# Designing a minibinder against an EthD domain

The target is an EthD domain-containing protein from a Gammaproteobacteria bacterium, possibly a single domain of it. Its binding site combines the end of a helix with neighbouring loops.

Target sequence: MAKYLFLAFTNPRSAAQEDEFNQWYTQNHVVDVLNVPGFVSARRFRLAPAQFPLADQAHTLRYLALYEMETDDPAATLREVVARVGTADMQYINAFDMDTLQASLFEEIMPLVQAREVQRPPRT

Starting binder, 85 residues: SAEEDQKQLNAAVEMVLRVGEEGNRAKLRAAIAKGDDAIILYLNELLSDKKARKRIYDKLSEEEQEILRVARLLIVRKAQAILSQ

Predicted structure:
């Protein structure tokens, strides 16, 4: 099976709903996505204050859900997610801003490499 | 349920006919004449366009916007089912 990252960049609908958004996302939504066959793990991240200065700094989406996905048919796996949206298997709340959601699927082109596996001696 | 789905679809149709731009209303009326599948496919196209969606939302109350957001999830799901046939 081929390996993918499914990245969902999101915001809460308002600042007042941010805690509700994060609680629902971590406790409920991640589980609903992982219940779709082909999804194997999930992690969530918030946009950090420190950013790389050599890249553009326009950051409008402050949260990332990172899902590892393993499937022989990624289009079919994503269609199953869509088939569940708004049903009992994947309910959404008002605190989630679906109007600004951006999501992308990335195909693995290099296996996981740990820093300790490629350590080099110090250079002068 | 099928009854709840039809209520959501009917609500989305009512809102777009009431507040949509005339070109969009005309296309929706044409889709209505063809049936629910045509309605679903057209509404999916319209509401997937962020600018068009925002122009509709801006003319709706907060309660109506939430109703339309929920209906859009149904519309996306149903449109995918139609297009996969």
């Amino acid at each position: 099976m081929a390996k993918y990252l499914f990245l969902a960049f999101t915001n809460p609908r308002s600042a007042a709903q941010e805690d509700e958004f994060n609680q629902w996302y971590t406790q409920n939504h991640v589980v609903d996505v992982l219940n779709v066959p082909g999804f194997v793990s999930a992690r969530r991240f918030r946009l950090a204050p420190a950013q790389f200065p050599l890249a553009d700094q326009a950051h409008t989406l402050r949260y990332l859900a990172l899902y590892e996905m393993e499937t022989d048919d990624p289009a079919a796996t994503l269609r199953e997610v869509v088939a569940r949206v708004g049903t009992a298997d994947m309910q959404y709340i008002n605190a989630f801003d679906m109007d600004t959601l951006q999501a992308s699927l990335f195909e693995e082109i290099m296996p996981l490499v740990q820093a300790r596996e490629v350590q080099r001696p110090p250079r002068t | 349920s099928a009854e709840e789905d039809q209520k959501q679809l009917n609500a989305a149709v009512e809102m777009v006919l009431r507040v949509g731009e005339e070109g969009n209303r005309a296309k929706l009326r044409a889709a209505i004449a063809k049936g629910d599948d045509a309605i679903i496919l057209y509404l999916n196209e319209l509401l997937s366009d962020k600018k068009a969606r925002k122009r509709i939302y801006d003319k709706l109350s907060e309660e109506e916007q939430e109703i339309l957001r929920v209906a859009r999830l149904l519309i996306v799901r149903k449109a995918q089912a139609i297009l996969s046939q």

All structures and outcomes here are model predictions, untested by experiment. Each design alters the template, meaning the best binder so far, and is compared with it. Changes are always to the binder: positions 50 to 57 lie in its fourth helix, and 62 to 84 in its fifth.

## The loops around target Asn94 and Met98

Problem 1. What follows from changing glutamate 66 to leucine?

Solution. Predicted affinity falls sharply. Glu66 touches and hydrogen-bonds to target Asn94, whereas the leucine design has no reliable bound structure. Leucine's side chain cannot hydrogen-bond, which probably suits this polar spot poorly.

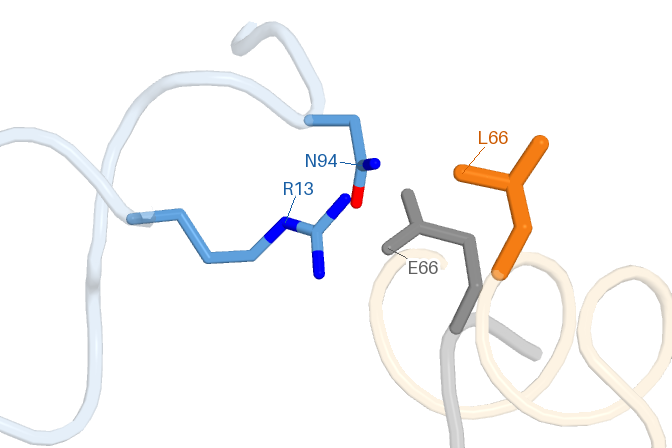
Glutamate 66 to leucine near target Arg13 and Asn94, with the old side chain gray, the new one orange and target residues blue. Here and below, any dashes link polar atoms that lie close in one sampled model; the text follows the consensus of the predictions, so the two can differ.

Problem 2. How do arginine 69 to glutamine and arginine 77 to asparagine fare together?

Solution. They are predicted to impair binding severely. Arg69 lies against target Arg13 and Met98 and forms a salt bridge with Asp99. Arg77 rests on target Ala83 and Thr87 and hydrogen-bonds to the Val85 backbone. With both shortened and neutralized, placement becomes uncertain, and neither change can be singled out.

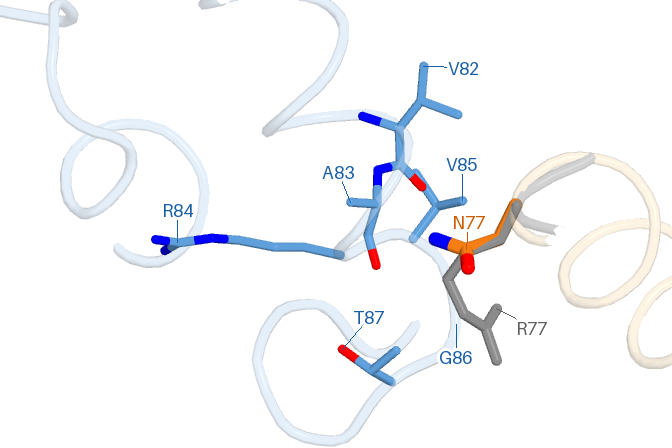
Arginine 77 to asparagine, overlaid on the template's pose, beside target Ala83, Val85 and Thr87.

Problem 3. What does leucine 73 to tryptophan do?

Solution. Computed binding drops steeply. Leu73 nestles among target Val85, Gly86, Tyr92 and Met98, a largely nonpolar patch. Tryptophan yields no trustworthy complex, perhaps because its rings need too much room.

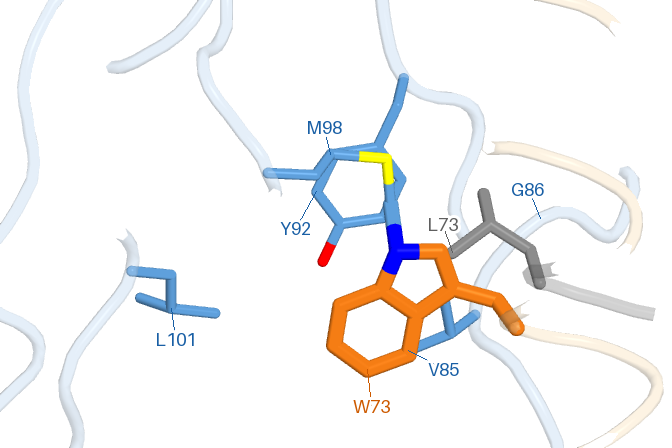
Leucine 73 to tryptophan among target Val85, Gly86, Tyr92 and Met98.

Problem 4. What about arginine 53 to asparagine with glutamine 80 to glycine?

Solution. The pair comes out far behind in the prediction. Arg53 engages both the charge and the backbone of target Asp99, while Gln80 touches target Arg79 and Val82 and hydrogen-bonds to the Arg79 backbone. The design no longer docks convincingly, and either loss could be responsible.

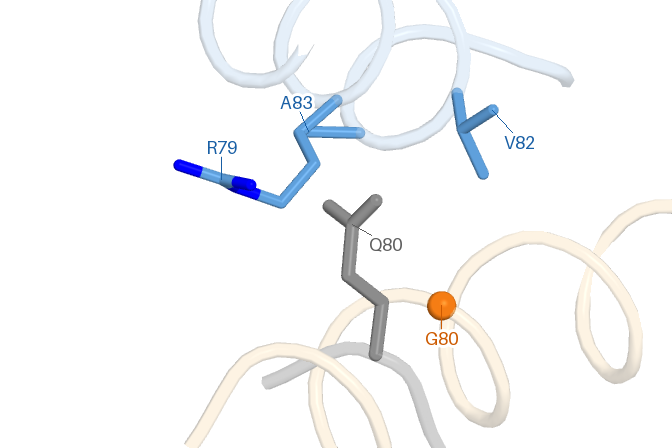
Glutamine 80 to glycine near target Arg79, Val82 and Ala83.

Problem 5. How does arginine 69 to tyrosine compare?

Solution. It is predicted to be strongly deleterious, leaving the binding mode unresolved. Tyrosine removes a positive charge beside target Arg13, but also gives up the salt bridge to Asp99 and introduces a rigid ring that may fit badly.

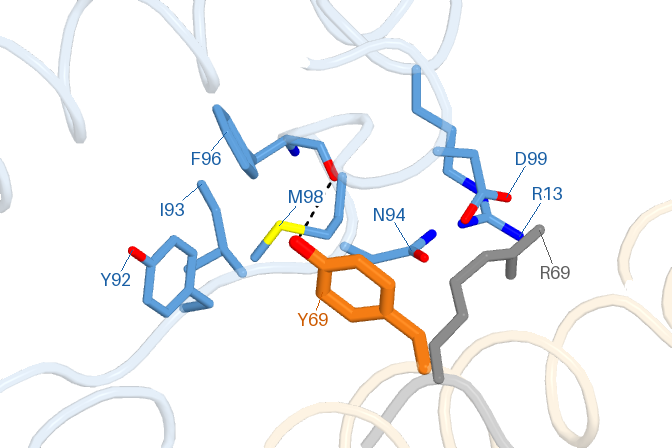
Arginine 69 to tyrosine near target Arg13, Met98 and Asp99.

Problem 6. What happens with tyrosine 57 to tryptophan and leucine 73 to phenylalanine?

Solution. Predicted affinity is much lower. Tyr57 leans on target Asp99 and Leu73 fills the nonpolar patch, but the bulkier pair finds no dependable placement. Crowding at 73 would agree with design 3, although position 57 may contribute.

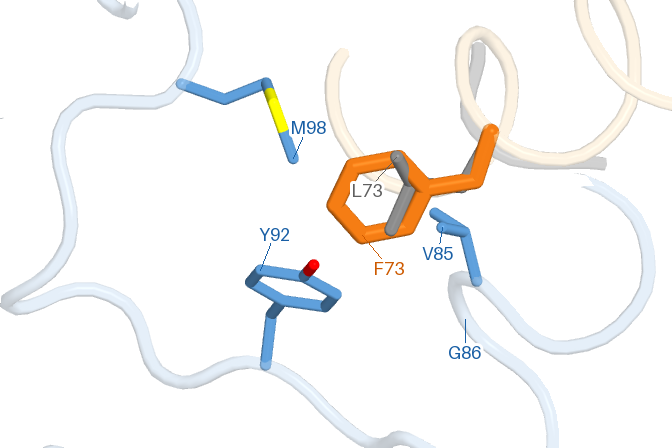
Leucine 73 to phenylalanine among target Val85, Gly86, Tyr92 and Met98.

## The target helix and the adjoining loop

Problem 7. What is the effect of valine 76 to leucine?

Solution. It is predicted to improve binding. Valine only grazes target Val82, whereas leucine packs against it. The extra carbon seems to close a gap between nonpolar surfaces. This design becomes the template.

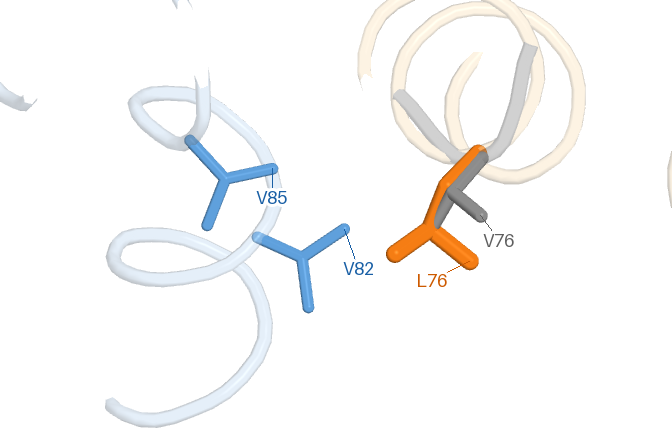
Valine 76 to leucine beside target Val82 and Val85.

Problem 8. Where do arginine 72 to isoleucine and glutamine 80 to asparagine lead?

Solution. Computed binding goes up. Arg72 scarcely reaches target Asp99, while Ile72 settles on Met98, a natural hydrophobic partner. Asn80 keeps the hydrogen bond to the target's Arg79 backbone and the contact with Val82, but stops packing on Arg79. Elsewhere, binder Lys50 gains a hydrogen bond to the target's Leu101 backbone, and binder Leu73 loses contact with target Val85. Both changes enter the template, with their separate contributions unknown.

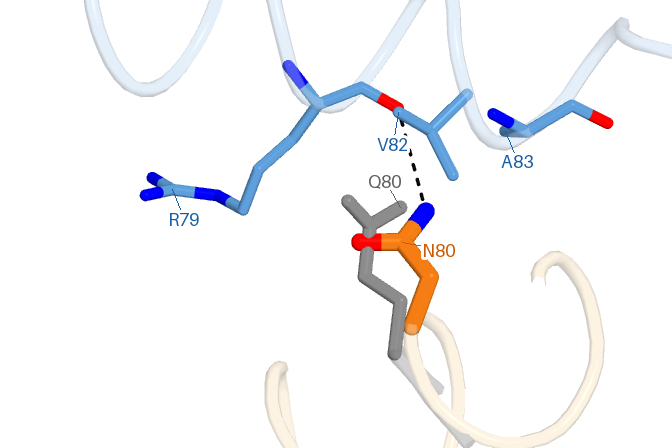
Glutamine 80 to asparagine near target Arg79, Val82 and Ala83.

## Around target Arg13, Asn94 and Asp99

Problem 9. How does glutamate 66 to leucine fare alongside arginine 69 to asparagine?

Solution. Predicted affinity falls a long way, and no credible complex emerges. In this template Glu66 only brushes target Asn94, while Arg69 still pairs with Asp99. Leu66 alone has a similar effect in design 1, so this says little about Asn69.

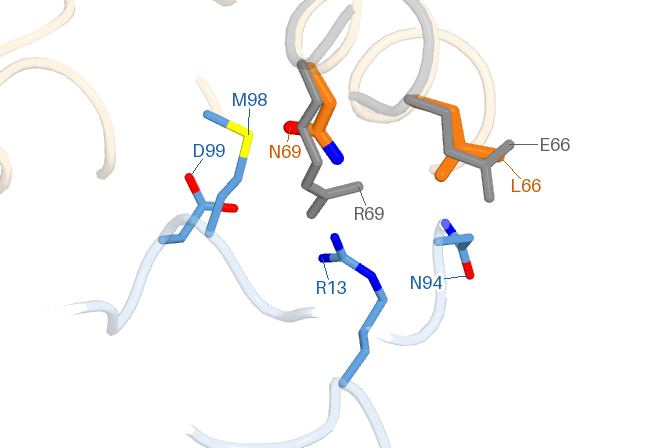
Glutamate 66 to leucine and arginine 69 to asparagine, overlaid on the template's pose, near target Arg13, Asn94, Met98 and Asp99.

Problem 10. How does tyrosine 57 to lysine fare alongside arginine 69 to asparagine?

Solution. This design comes out far ahead in the prediction. Lys57 replaces tyrosine's hydrogen bond to target Asp99 with a salt bridge and still lies against it. Asn69 gives up its predecessor's bridge to Asp99 but stays on Met98, and no longer puts a positive charge beside target Arg13. Binder Leu73 also regains target Val85. Moving the charge plausibly preserves attraction while relieving repulsion, though neither change is tested alone. Both pass into the template.

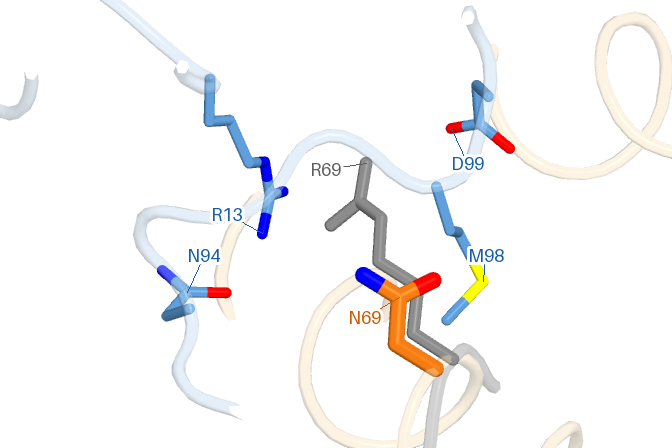
Arginine 69 to asparagine near target Arg13, Asn94, Met98 and Asp99.

Problem 11. What does asparagine 69 to tyrosine do?

Solution. It is predicted to impair binding greatly. Tyrosine keeps contact with target Met98 and adds Tyr92, but binder Leu73 loses its contact with Met98. The ring may intrude on its neighbour's packing, which would also fit design 5.

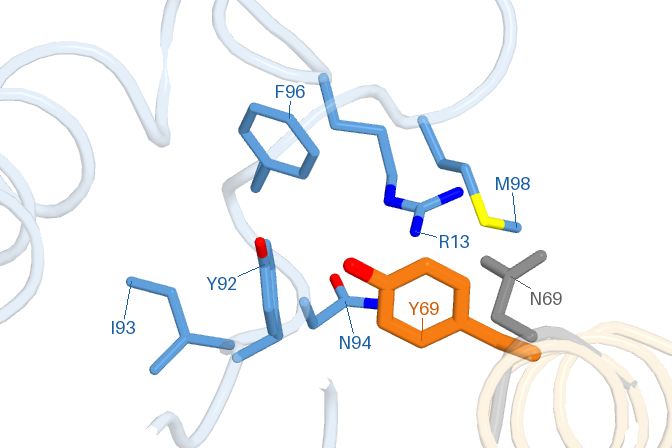
Asparagine 69 to tyrosine near target Arg13, Tyr92 and Met98.

Problem 12. What comes of glutamate 66 to serine?

Solution. The change is predicted to be neutral, so the template keeps Glu66. Glutamate again touches and hydrogen-bonds to target Asn94, while serine hydrogen-bonds to both Asn94 and Arg13. Taken with the leucine designs, this suggests that polarity matters more here than charge.

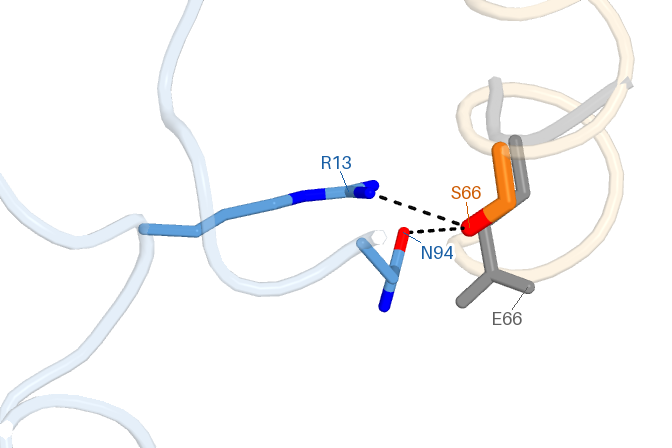
Glutamate 66 to serine beside target Arg13 and Asn94.

## The edges of the site

Problem 13. What follows from lysine 57 to glycine with arginine 77 to lysine?

Solution. Computed binding goes down heavily, and the binder's position becomes doubtful. Glycine cannot form the salt bridge to target Asp99 and may loosen the helix. Lysine keeps Arg77's charge but may not reproduce its fit against target Ala83, Val85 and Thr87. The two effects cannot be separated.

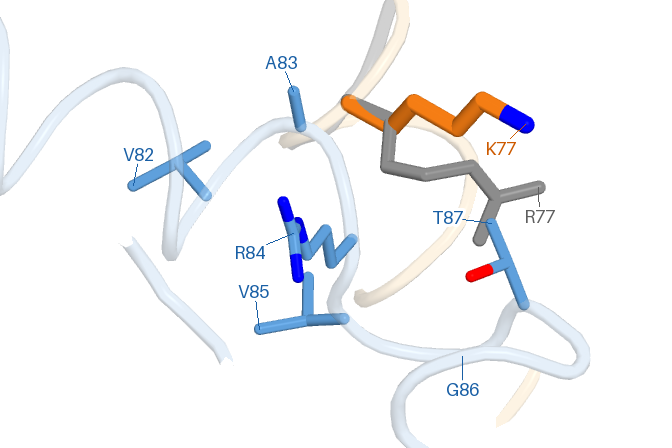
Arginine 77 to lysine, overlaid on the template's pose, beside target Ala83, Val85 and Thr87.

Problem 14. What is the effect of glutamate 62 to serine?

Solution. Predicted affinity is essentially unchanged. Either residue makes only glancing contact with target Arg13, so the position appears peripheral. The template retains Glu62.

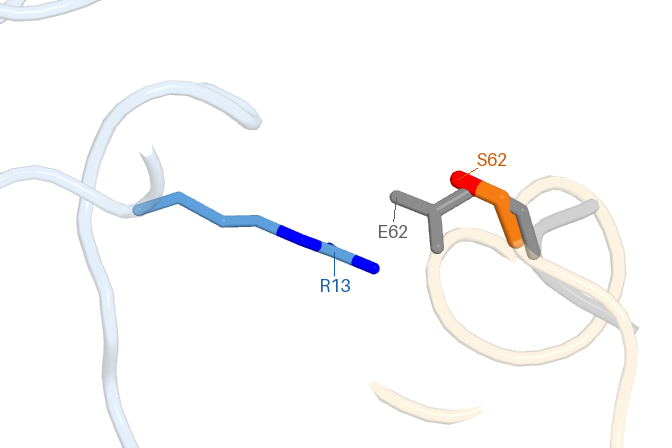
Glutamate 62 to serine near target Arg13.

Problem 15. How do glutamate 66 to alanine and leucine 76 to isoleucine compare?

Solution. Together they are predicted to be deleterious. Ala66 loses the hydrogen bond to target Asn94 and hardly meets it or Arg13. Ile76, branched nearer its backbone, lies on target Val85 instead of Val82. Either difference could account for the decline.

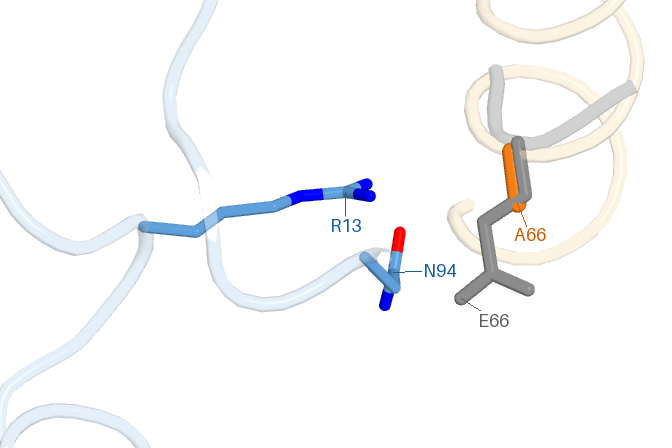
Glutamate 66 to alanine near target Arg13 and Asn94.

Problem 16. What happens with asparagine 80 to glutamine and serine 84 to tryptophan?

Solution. Computed binding stays about level, and the template stands. Both amides at 80 hydrogen-bond to the target's Arg79 backbone and here touch Arg79 and Val82. Trp84 lies against Arg79, which serine only skims, but the added contact brings no evident net gain.

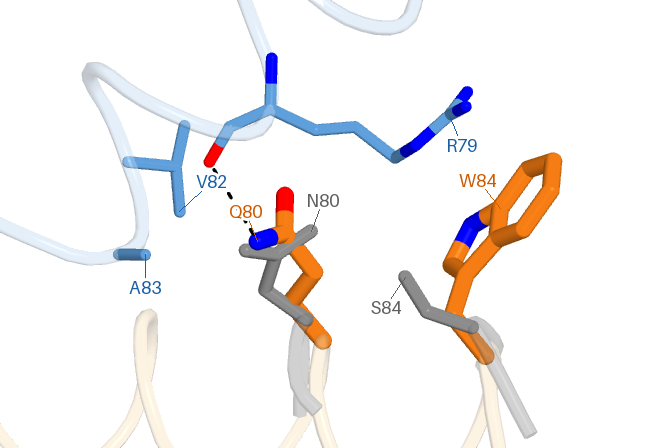
Asparagine 80 to glutamine and serine 84 to tryptophan near target Arg79, Val82 and Ala83.

Problem 17. What does arginine 77 to glutamate do?

Solution. Predicted affinity plunges, with no well-defined complex. Arginine can stretch along target Ala83 and Thr87 and donate a hydrogen bond to the Val85 backbone. Glutamate is shorter and negatively charged, and presumably cannot do that job.

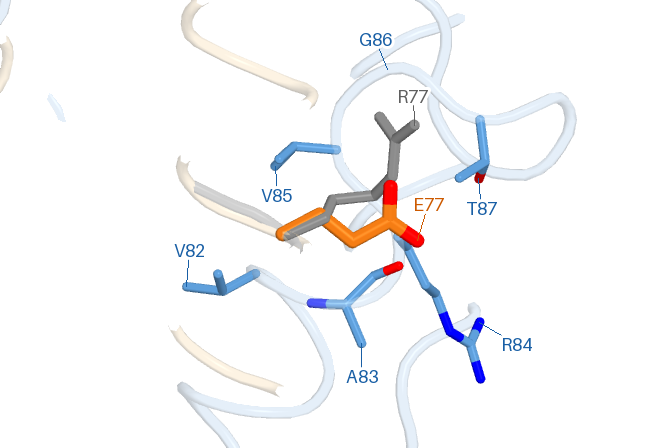
Arginine 77 to glutamate, overlaid on the template's pose, beside target Ala83, Val85 and Thr87.

Problem 18. Where do lysine 57 to tyrosine and arginine 77 to glutamine lead?

Solution. The design ends up far behind in the prediction and cannot be placed with confidence. Tyrosine cannot form the salt bridge to target Asp99, and glutamine may fall short of the Val85 backbone. Earlier templates dock with Tyr57, which casts suspicion on Gln77, but those also have Arg69 to pair with Asp99.

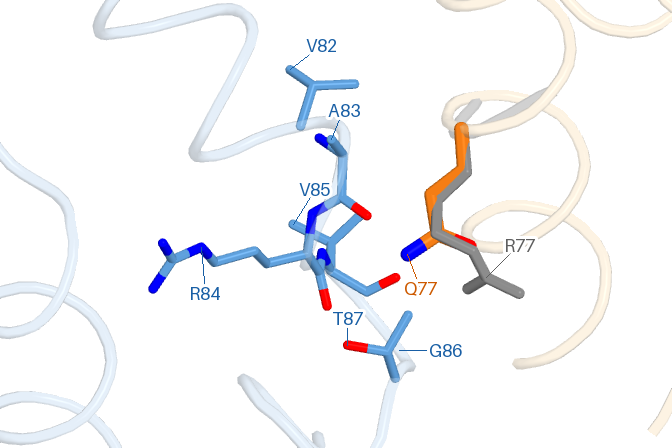
Arginine 77 to glutamine, overlaid on the template's pose, beside target Ala83, Val85 and Thr87.

## The interface as a whole

Design 10 is the best overall, carrying Lys57, Asn69, Ile72, Leu76 and Asn80. Its interface is modelled with confidence, and its predicted binding is far better than the starting binder's.

Final sequence: SAEEDQKQLNAAVEMVLRVGEEGNRAKLRAAIAKGDDAIILYLNELLSDKKARKRIKDKLSEEEQEILNVAILLILRKANAILSQ

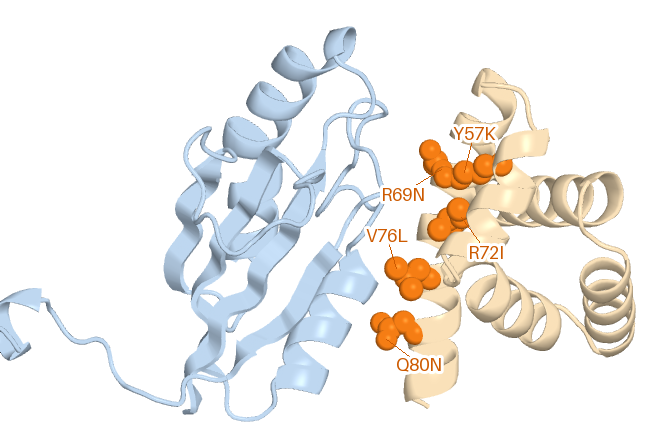
The final complex, with the target pale blue, the binder pale orange and side chains that differ from the start as orange spheres.

The predictions favor an aliphatic centre on the binder: Leu73 on target Val85, Gly86, Tyr92 and Met98, Ile72 on Met98, and Leu76 on Val82. Around it, they favor positive Arg53 and Lys57 facing target Asp99, a small neutral Asn69 near Arg13, and a hydrogen-bonding glutamate or serine at 66 for Asn94. Binder Arg77, an amide at 80 and Lys50 reach the target backbone at Val85, Arg79 and Leu101, respectively.

The predictions disfavor aromatic rings at 69 and 73 and nonpolar side chains at 66. Every design that replaces Arg77 also falls far behind in computed binding, although only glutamate is tested there alone.